Designing a nanobody against a DUF4325 domain protein

A binder to this site must recognize a surface where positive and negative charges crowd around a small nonpolar patch. Covering that patch favors association, but any charged group covered along with it gives up water and needs a partner in return. The target is a DUF4325 domain-containing protein from Hyphomicrobiales, and the binder is a nanobody. All structures and binding changes here come from computation, and none has been observed in an experiment.

Target sequence: MTALSAHTGSLPKRNSAIDQVDVGRDFSKTTGGRYRKLGPFSGEQFRQEWLVPKMKSAIETGERFRVRIDTVSRSYQPSFLDEAFAGLVRDEGFSKPDVQRLLVIVSDEPRFQKYKALAESYINSVN

Starting nanobody: QVKLQESGGGLVQPGESLTLSCAVSVRDFIVNTMGWYRQAPGKQREMVASITSSGKTTYLDSVKGRFTVSRDNTKNTVKLQMNSLKPEDTAIYYCNAQIRLRDGAEAYWGQGTQVTVSS

This is the structural model for those sequences.
């Protein structure tokens, strides 16, 4: 198994080392708050423009997708994480089991592990 | 170097139309979502309209049906057609672009253009 875990690029598509969404590189290095109406780069915007399309594709294929969160230059607002990730269940109608199974939040940077955990906690807490 | 340049603001009467335009000067980088924000005196800046590189649009509820956002991906320009203007549309309008640089994505803002709808 071993060496496959170190694969930046060049491996088969099924290899989870390929990040399908990278927050800092694809969306914003300086993410905002909860809603579009409050400003750019909100959790609502990220959910609608980046996460929803990937969730729909993942449901069709059965294959997980990775969202890298440790490439931003500042701390995440908790409201951004809640709206972006828990909003998939709360507002977009995806089932919690599907989101938990198909969406993989990735951080290699230790200081961003708390944001991964927080986002996962928000998903788990949706009623 | 990234530069956003707005044009098309001005003074109009209620019911009239204006077209705002914004050109994004960037080389070798991807321009993702573009849009328009506005800020009236004493109010917070609010999103008016946005458009993704694939053409998906989002509008502030109070402008739906009156404003239309469009973009030309070849010229990296975004336009806001504002019809049936009302005094409450009076604001400084700002162009915004999400641009994917080599080291990550950033938001860029224009200097703003004044739209005044007199009564």

Residues are numbered sequentially along each chain, with no antibody numbering scheme. At the start, the target's loop residues G39, P40 and F41 meet the nanobody's framework and CDR3, while its helical residues D26, R36 and E49 provide charged contacts. Each design makes one replacement in the reference, meaning the best design so far.

Design 1. R100K shortens a positively charged CDR3 side chain that forms a salt bridge with the target's D26. The variant is predicted to bind tighter than the starting nanobody, and it becomes the reference. K100 only grazes the target's R25 and D26, but nearby the binder's D103 now rests against R25, and its G104 forms backbone-to-backbone hydrogen bonds with the target's G24 and R25. Giving up the salt bridge may let the loop settle into a better position.

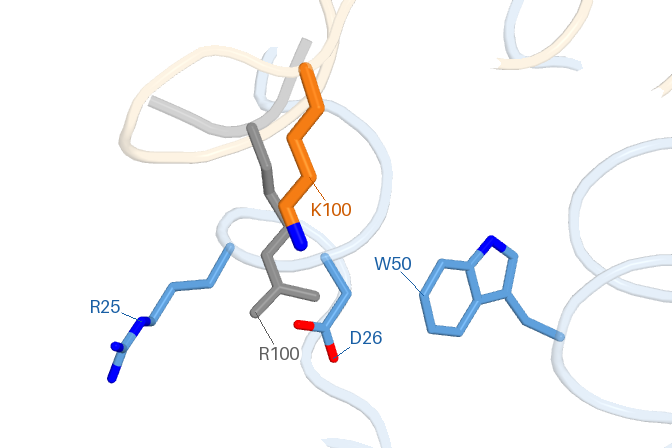
R100K near the target's R25, D26 and W50, with the old side chain gray, the new one orange and target residues blue. Throughout, dashed lines are the polar contacts of just the one model drawn; a bond that most other predictions lack is treated as absent in the text.

Design 2. T52H puts an imidazole ring in CDR2, where threonine lies against the target's E49. Predicted recognition of the target improves, and the reference now carries R100K/T52H. H52 touches the same glutamate. Its larger polar ring may cover E49 better, though no new interaction accounts for the gain.

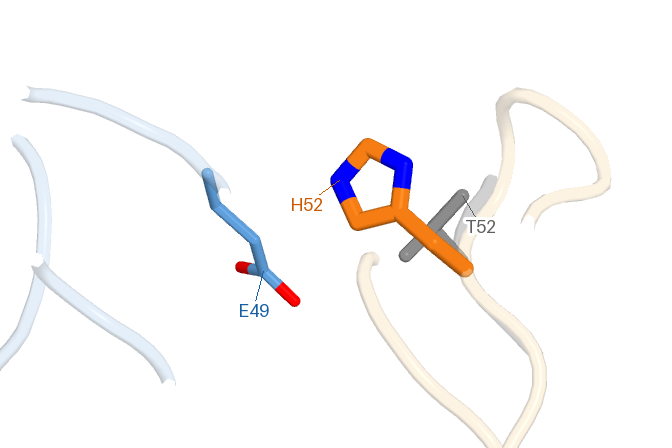
T52H beside the target's E49.

Design 3. D103K reverses a charge in CDR3, where the reference's aspartate rests against the target's R25 and forms a salt bridge with it. In the model, the variant looks like a far worse binder than the reference. K103 merely brushes the target's R25 and K29, both positive like itself. The binder's K100, G104 and A105 also lose hydrogen bonds to the target backbone at R25, G24 and F27, respectively. Repulsion probably displaces the loop.

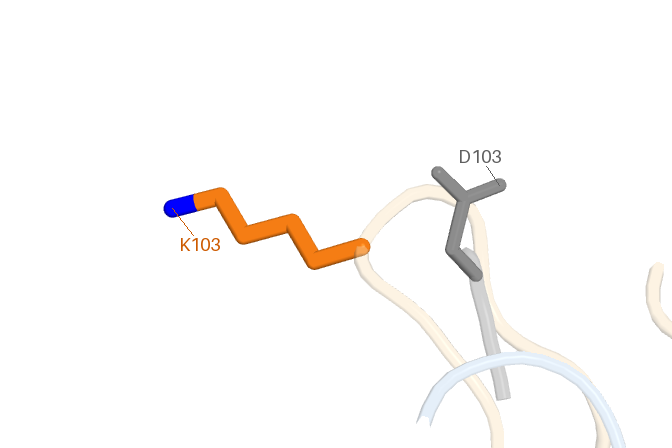
D103K with the earlier binder overlaid on the new pose, and no target residue near enough to draw.

Design 4. Q98W places a large aromatic group in CDR3, where glutamine lies against the target's F41 and hydrogen-bonds to its Q45. With Q98W in place, predicted binding falls sharply. The model finds no reliable arrangement of the complex, so there are no new contacts to read. Tryptophan may be too bulky here, and it cannot reproduce the hydrogen bonding of an amide.

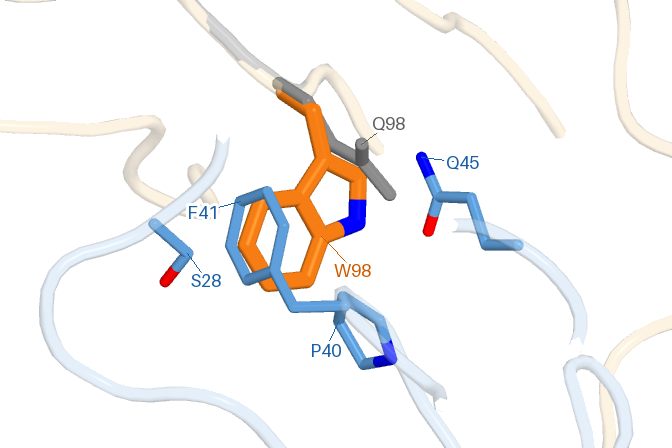
Q98W overlaid on the reference pose, with the target's S28, P40, F41 and Q45.

Design 5. Q98F gives the same glutamine's place, between the target's F41 and Q45, to a smaller, wholly nonpolar ring. After Q98F, the binder is expected to hold the target far more loosely than the reference does. Again its placement is uncertain. Both aromatic results suggest that this position needs a slender polar side chain, despite the neighboring phenylalanine.

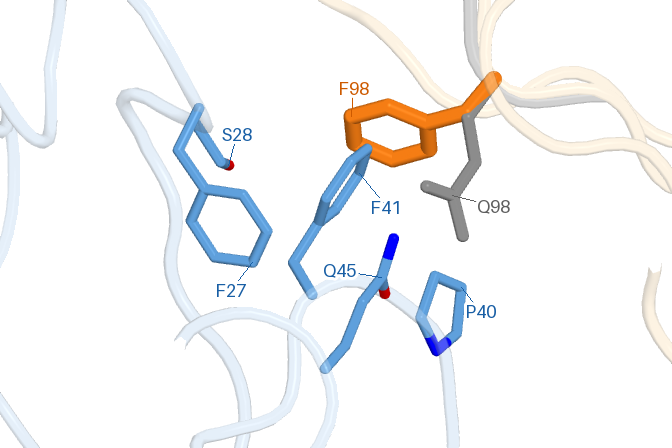
Q98F overlaid on the reference pose, with the target's F27, S28, P40, F41 and Q45.

Design 6. N96G removes a side chain at the base of CDR3 that has no consistent contact with the target. The variant is predicted to bind far more weakly than the reference. No dependable pose emerges, and direct contacts cannot explain the loss. Asparagine may support the shape of CDR3, or glycine may make the loop too flexible.

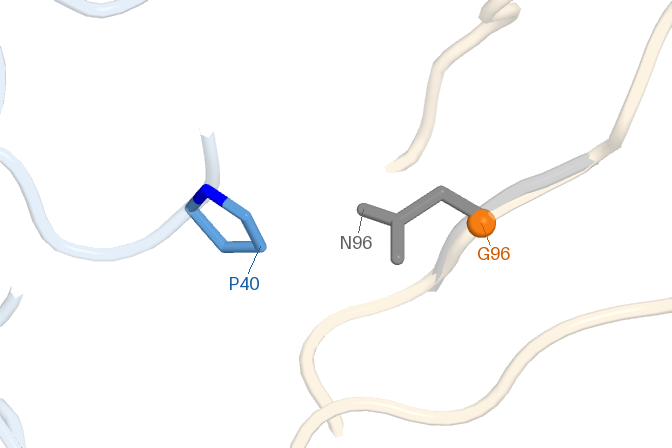
N96G overlaid on the reference pose, near the target's P40.

Design 7. K100R restores the original arginine, now alongside H52, in place of a lysine that hydrogen-bonds to the backbone of the target's R25. Computed recognition is poorer than in the reference. R100 keeps that bond and regains the salt bridge with D26, but the binder's G104 loses its backbone bond to the target's G24. As in design 1, the seating of the loop seems to matter more than this ion pair.

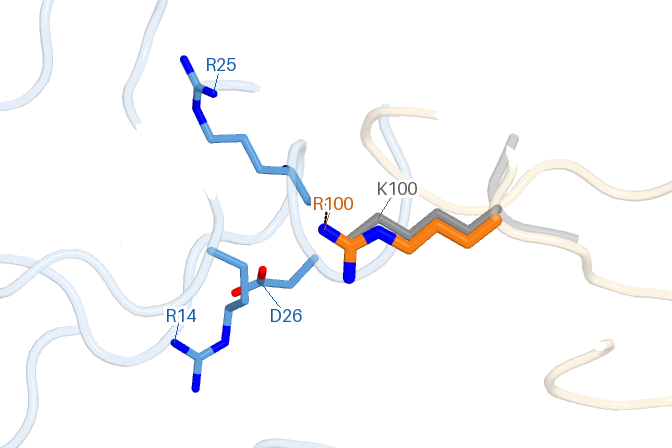
K100R with the target's R14, R25 and D26.

Design 8. G104P alters the CDR3 glycine whose backbone hydrogen-bonds to the target's G24 and R25. This variant looks like a much worse binder in the prediction, and it cannot be placed on the target with confidence. Proline has no backbone NH to donate and restricts the chain's angles, either of which could disrupt the pairing.

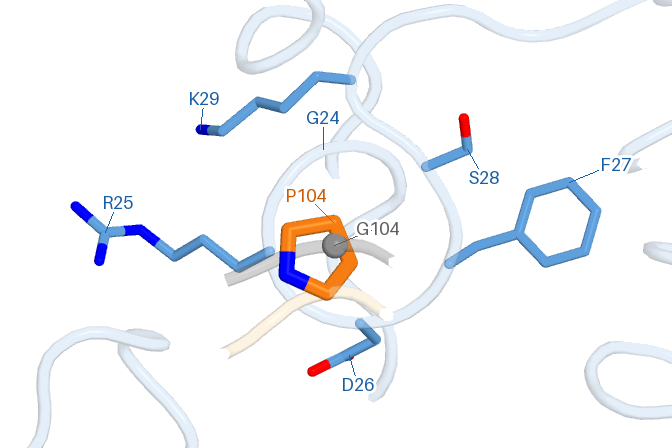
G104P beside the target's stretch from G24 to K29.

Design 9. D103T exchanges the aspartate paired with the target's R25 for a neutral, branched side chain. With D103T in place, modelled binding drops steeply. T103 makes a hydrogen bond involving backbone with the target's K29, but the salt bridge is gone, as are the bonds from the binder's K100 and G104 to the target backbone. Since threonine brings no repelling charge, losing the attraction appears sufficient to unseat the loop.

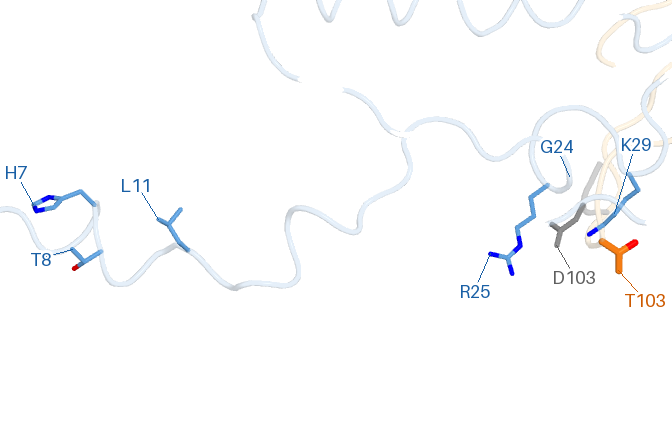
D103T with the target's G24, R25 and K29, as well as H7, T8 and L11.

Design 10. D103N keeps the size and shape of that same R25 partner while removing its charge. After D103N, the predicted hold on the target is far looser than the reference's. N103 only skims the target's G24, R25 and K29, and the binder's K100 and G104 lose their bonds to R25 and G24, respectively. This is the cleanest evidence that the negative charge itself helps position CDR3.

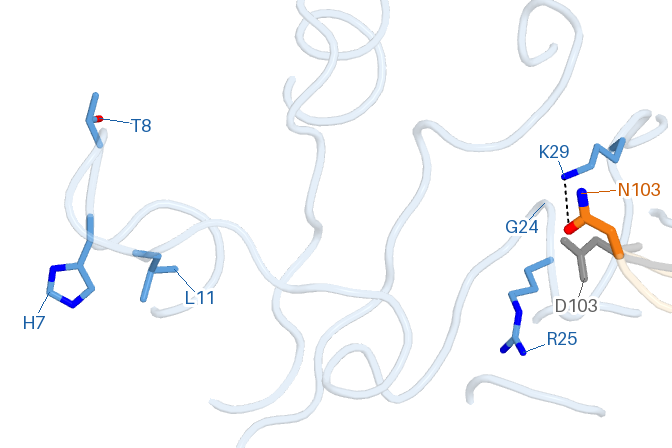
D103N with the target's G24, R25 and K29, as well as H7, T8 and L11.

Design 11. T58W greatly enlarges a CDR2 residue that sits against the target's R36. The variant is predicted to bind tighter, and the reference becomes R100K/T52H/T58W. W58 reaches both R36 and K37 of the target. An indole suits such neighbors because its broad face can cover their hydrocarbon stems and interact favorably with positive charge, which plausibly explains the gain.

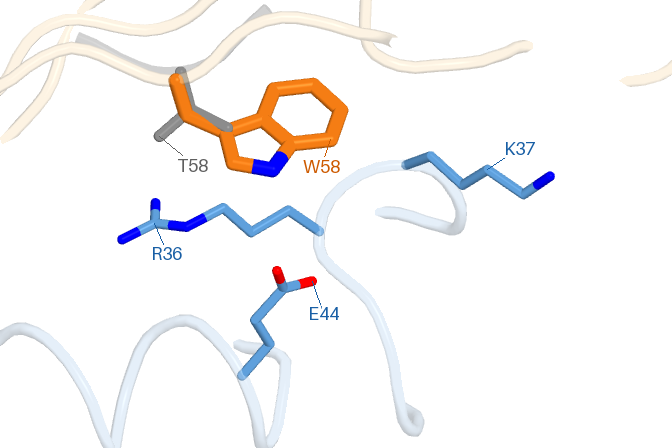
T58W with the target's R36, K37 and E44.

Design 12. A107L adds nonpolar bulk in CDR3, where alanine contacts the target's P40 and F41. Predicted recognition is far poorer than in the reference. L107 touches the same residues, but the binder's framework residue W109 loses its contact with P40. Alanine probably fills the available space already, so leucine pushes the surfaces apart.

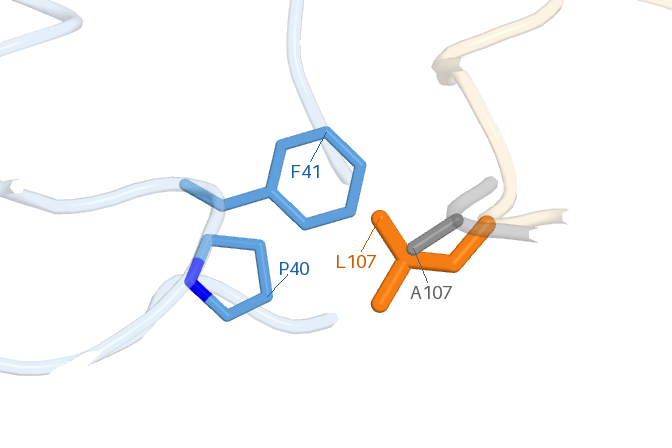
A107L against the target's P40 and F41.

Design 13. W58E substitutes a negative charge for the indole lying across the target's R36 and K37. The variant looks like a far worse binder in the model. E58 touches R36 without forming a salt bridge. The binder's T33 and H52 lose hold of the target's E49, and its L60 leaves K37. Opposite charge apparently cannot make up for the broad surface of tryptophan.

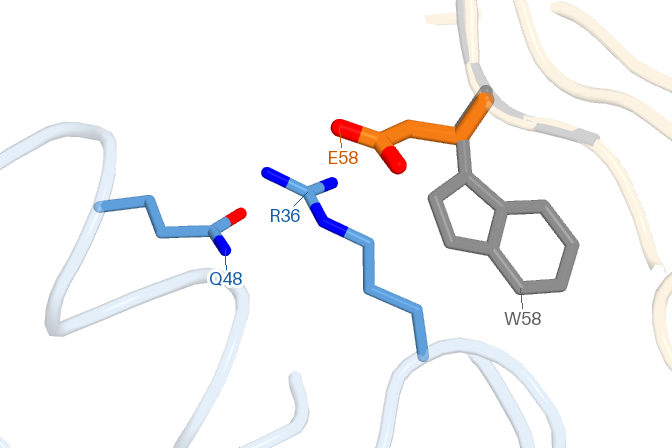
W58E with the earlier binder overlaid on the new pose, near the target's R36 and Q48.

Design 14. G104I adds a branched side chain to the glycine that pairs with the target backbone at G24 and R25. With G104I in place, computed binding falls a long way. I104 leans on the target's K29 in place of that pairing, and the binder's A105 loses its backbone bond to F27. Isoleucine has the NH that proline lacks, so the two results together suggest a need for glycine's small size or conformational freedom.

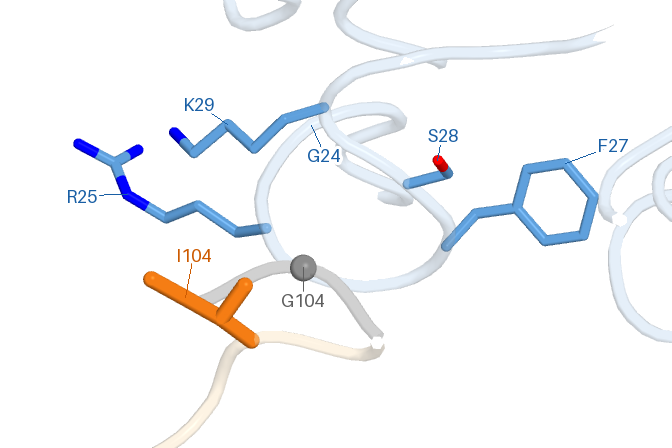
G104I with the target's G24, R25, F27, S28 and K29.

Design 15. T33L removes a CDR1 hydroxyl that hydrogen-bonds to the target's E49. After T33L, the binder is predicted to hold on about as tightly as the reference, which keeps its threonine. L33 lightly touches the target's R36 and Q45. The binder's H52 loses E49, while its W58 leaves K37 and gains a hydrogen bond to the target's Q48. Either the E49 contacts contribute little or the rearrangement compensates for them.

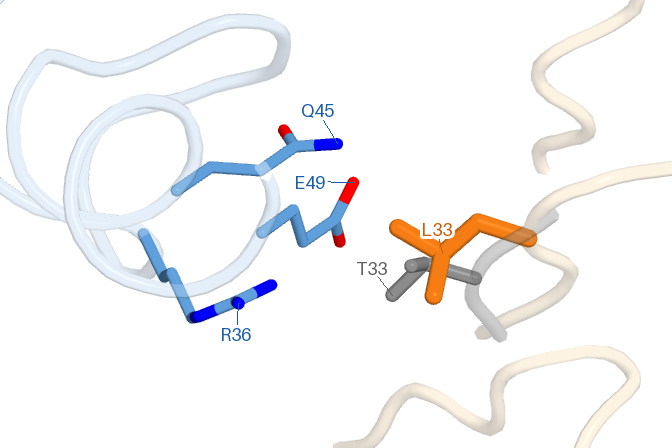
T33L with the target's R36, Q45 and E49.

Design 16. W58R puts a long, positive side chain where tryptophan covers the target's R36 and K37. The variant is expected to bind far more weakly than the reference. R58 hydrogen-bonds to the target's Q48 but lies against the like-charged R36. The binder's Q98 gains contact with P40, while its Y37 loses that residue and its T33 and H52 lose E49. Repulsion may contribute, but since glutamate also fares badly, loss of the aromatic face is the likelier common cause.

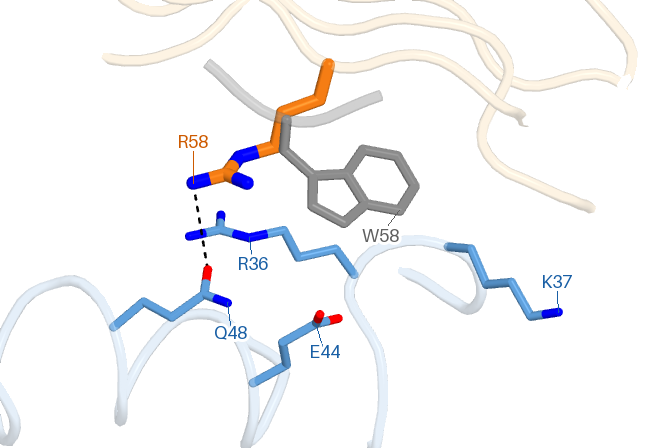
W58R with the target's R36, K37, E44 and Q48.

Design 17. E106A trims a CDR3 glutamate that makes only glancing contact with the target's F41. Modelled recognition is poorer than in the reference. A106 touches F41 just as lightly, but the binder's D103 switches its salt bridge from the target's R25 to K29, and its G104 loses the bond to G24. The glutamate may act indirectly by keeping the loop aligned.

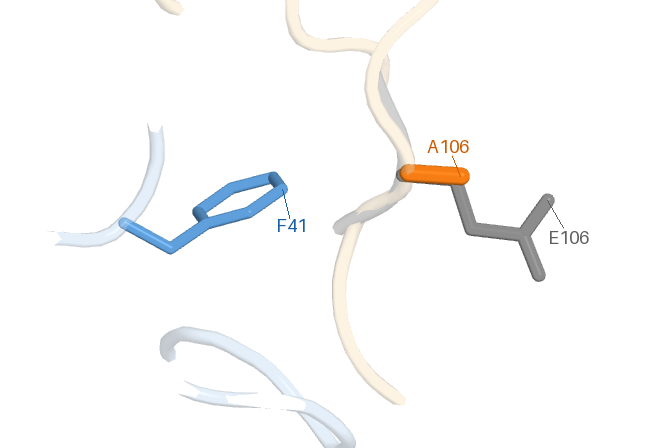
E106A near the target's F41.

Design 18. S50R introduces a long, positive side chain in CDR2, where serine scarcely reaches the target's R36. The prediction makes this variant look like a far worse binder, with no trustworthy pose. Crowding and repulsion from R36 are both plausible causes, and this replacement cannot separate them.

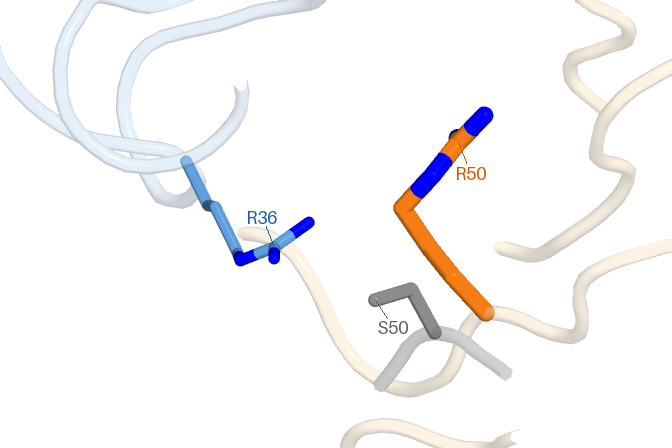
S50R near the target's R36.

The best design overall is design 11, carrying R100K/T52H/T58W. It is predicted to bind far better than the starting nanobody, and its interface is modelled with confidence.

Final nanobody: QVKLQESGGGLVQPGESLTLSCAVSVRDFIVNTMGWYRQAPGKQREMVASIHSSGKTWYLDSVKGRFTVSRDNTKNTVKLQMNSLKPEDTAIYYCNAQIKLRDGAEAYWGQGTQVTVSS

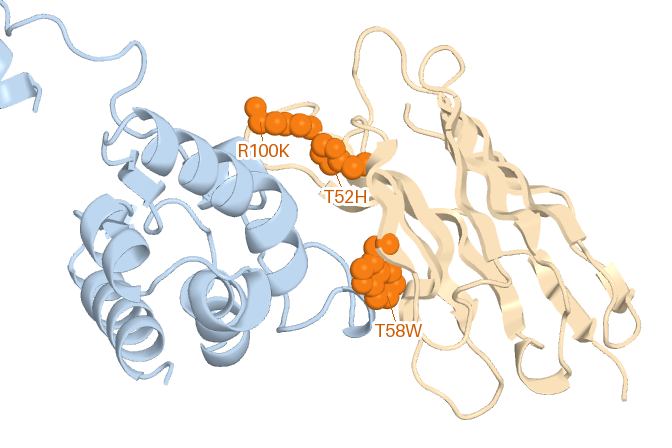
The whole final complex, with the target pale blue, the binder pale orange and the side chains that differ from the start as orange spheres.

The predictions favor a CDR3 that pairs with the target's backbone at G24, R25 and F27 through the binder's G104 and A105. That arrangement does best with glycine at 104, a negative charge at 103 facing R25, and lysine in preference to arginine at 100. N96 and E106 are worth keeping too, although they make little or no direct contact.

Around the target's P40 and F41, the predictions favor a close fit: a small residue at binder position 107, a slender polar glutamine at 98 that also reaches the target's Q45, and the framework rings Y37 and W109 against P40. The target's R36 and K37 are best met by a broad aromatic side chain at 58, flanked by the binder's M47 and L60. Facing the target's E49, histidine is preferred to threonine at 52, while position 33 accepts threonine or leucine.

The changes to avoid, by these predictions, are added bulk at binder positions 98, 104 and 107, loss of the charge at 103, either charge in place of W58, and arginine at 50 beside the target's R36.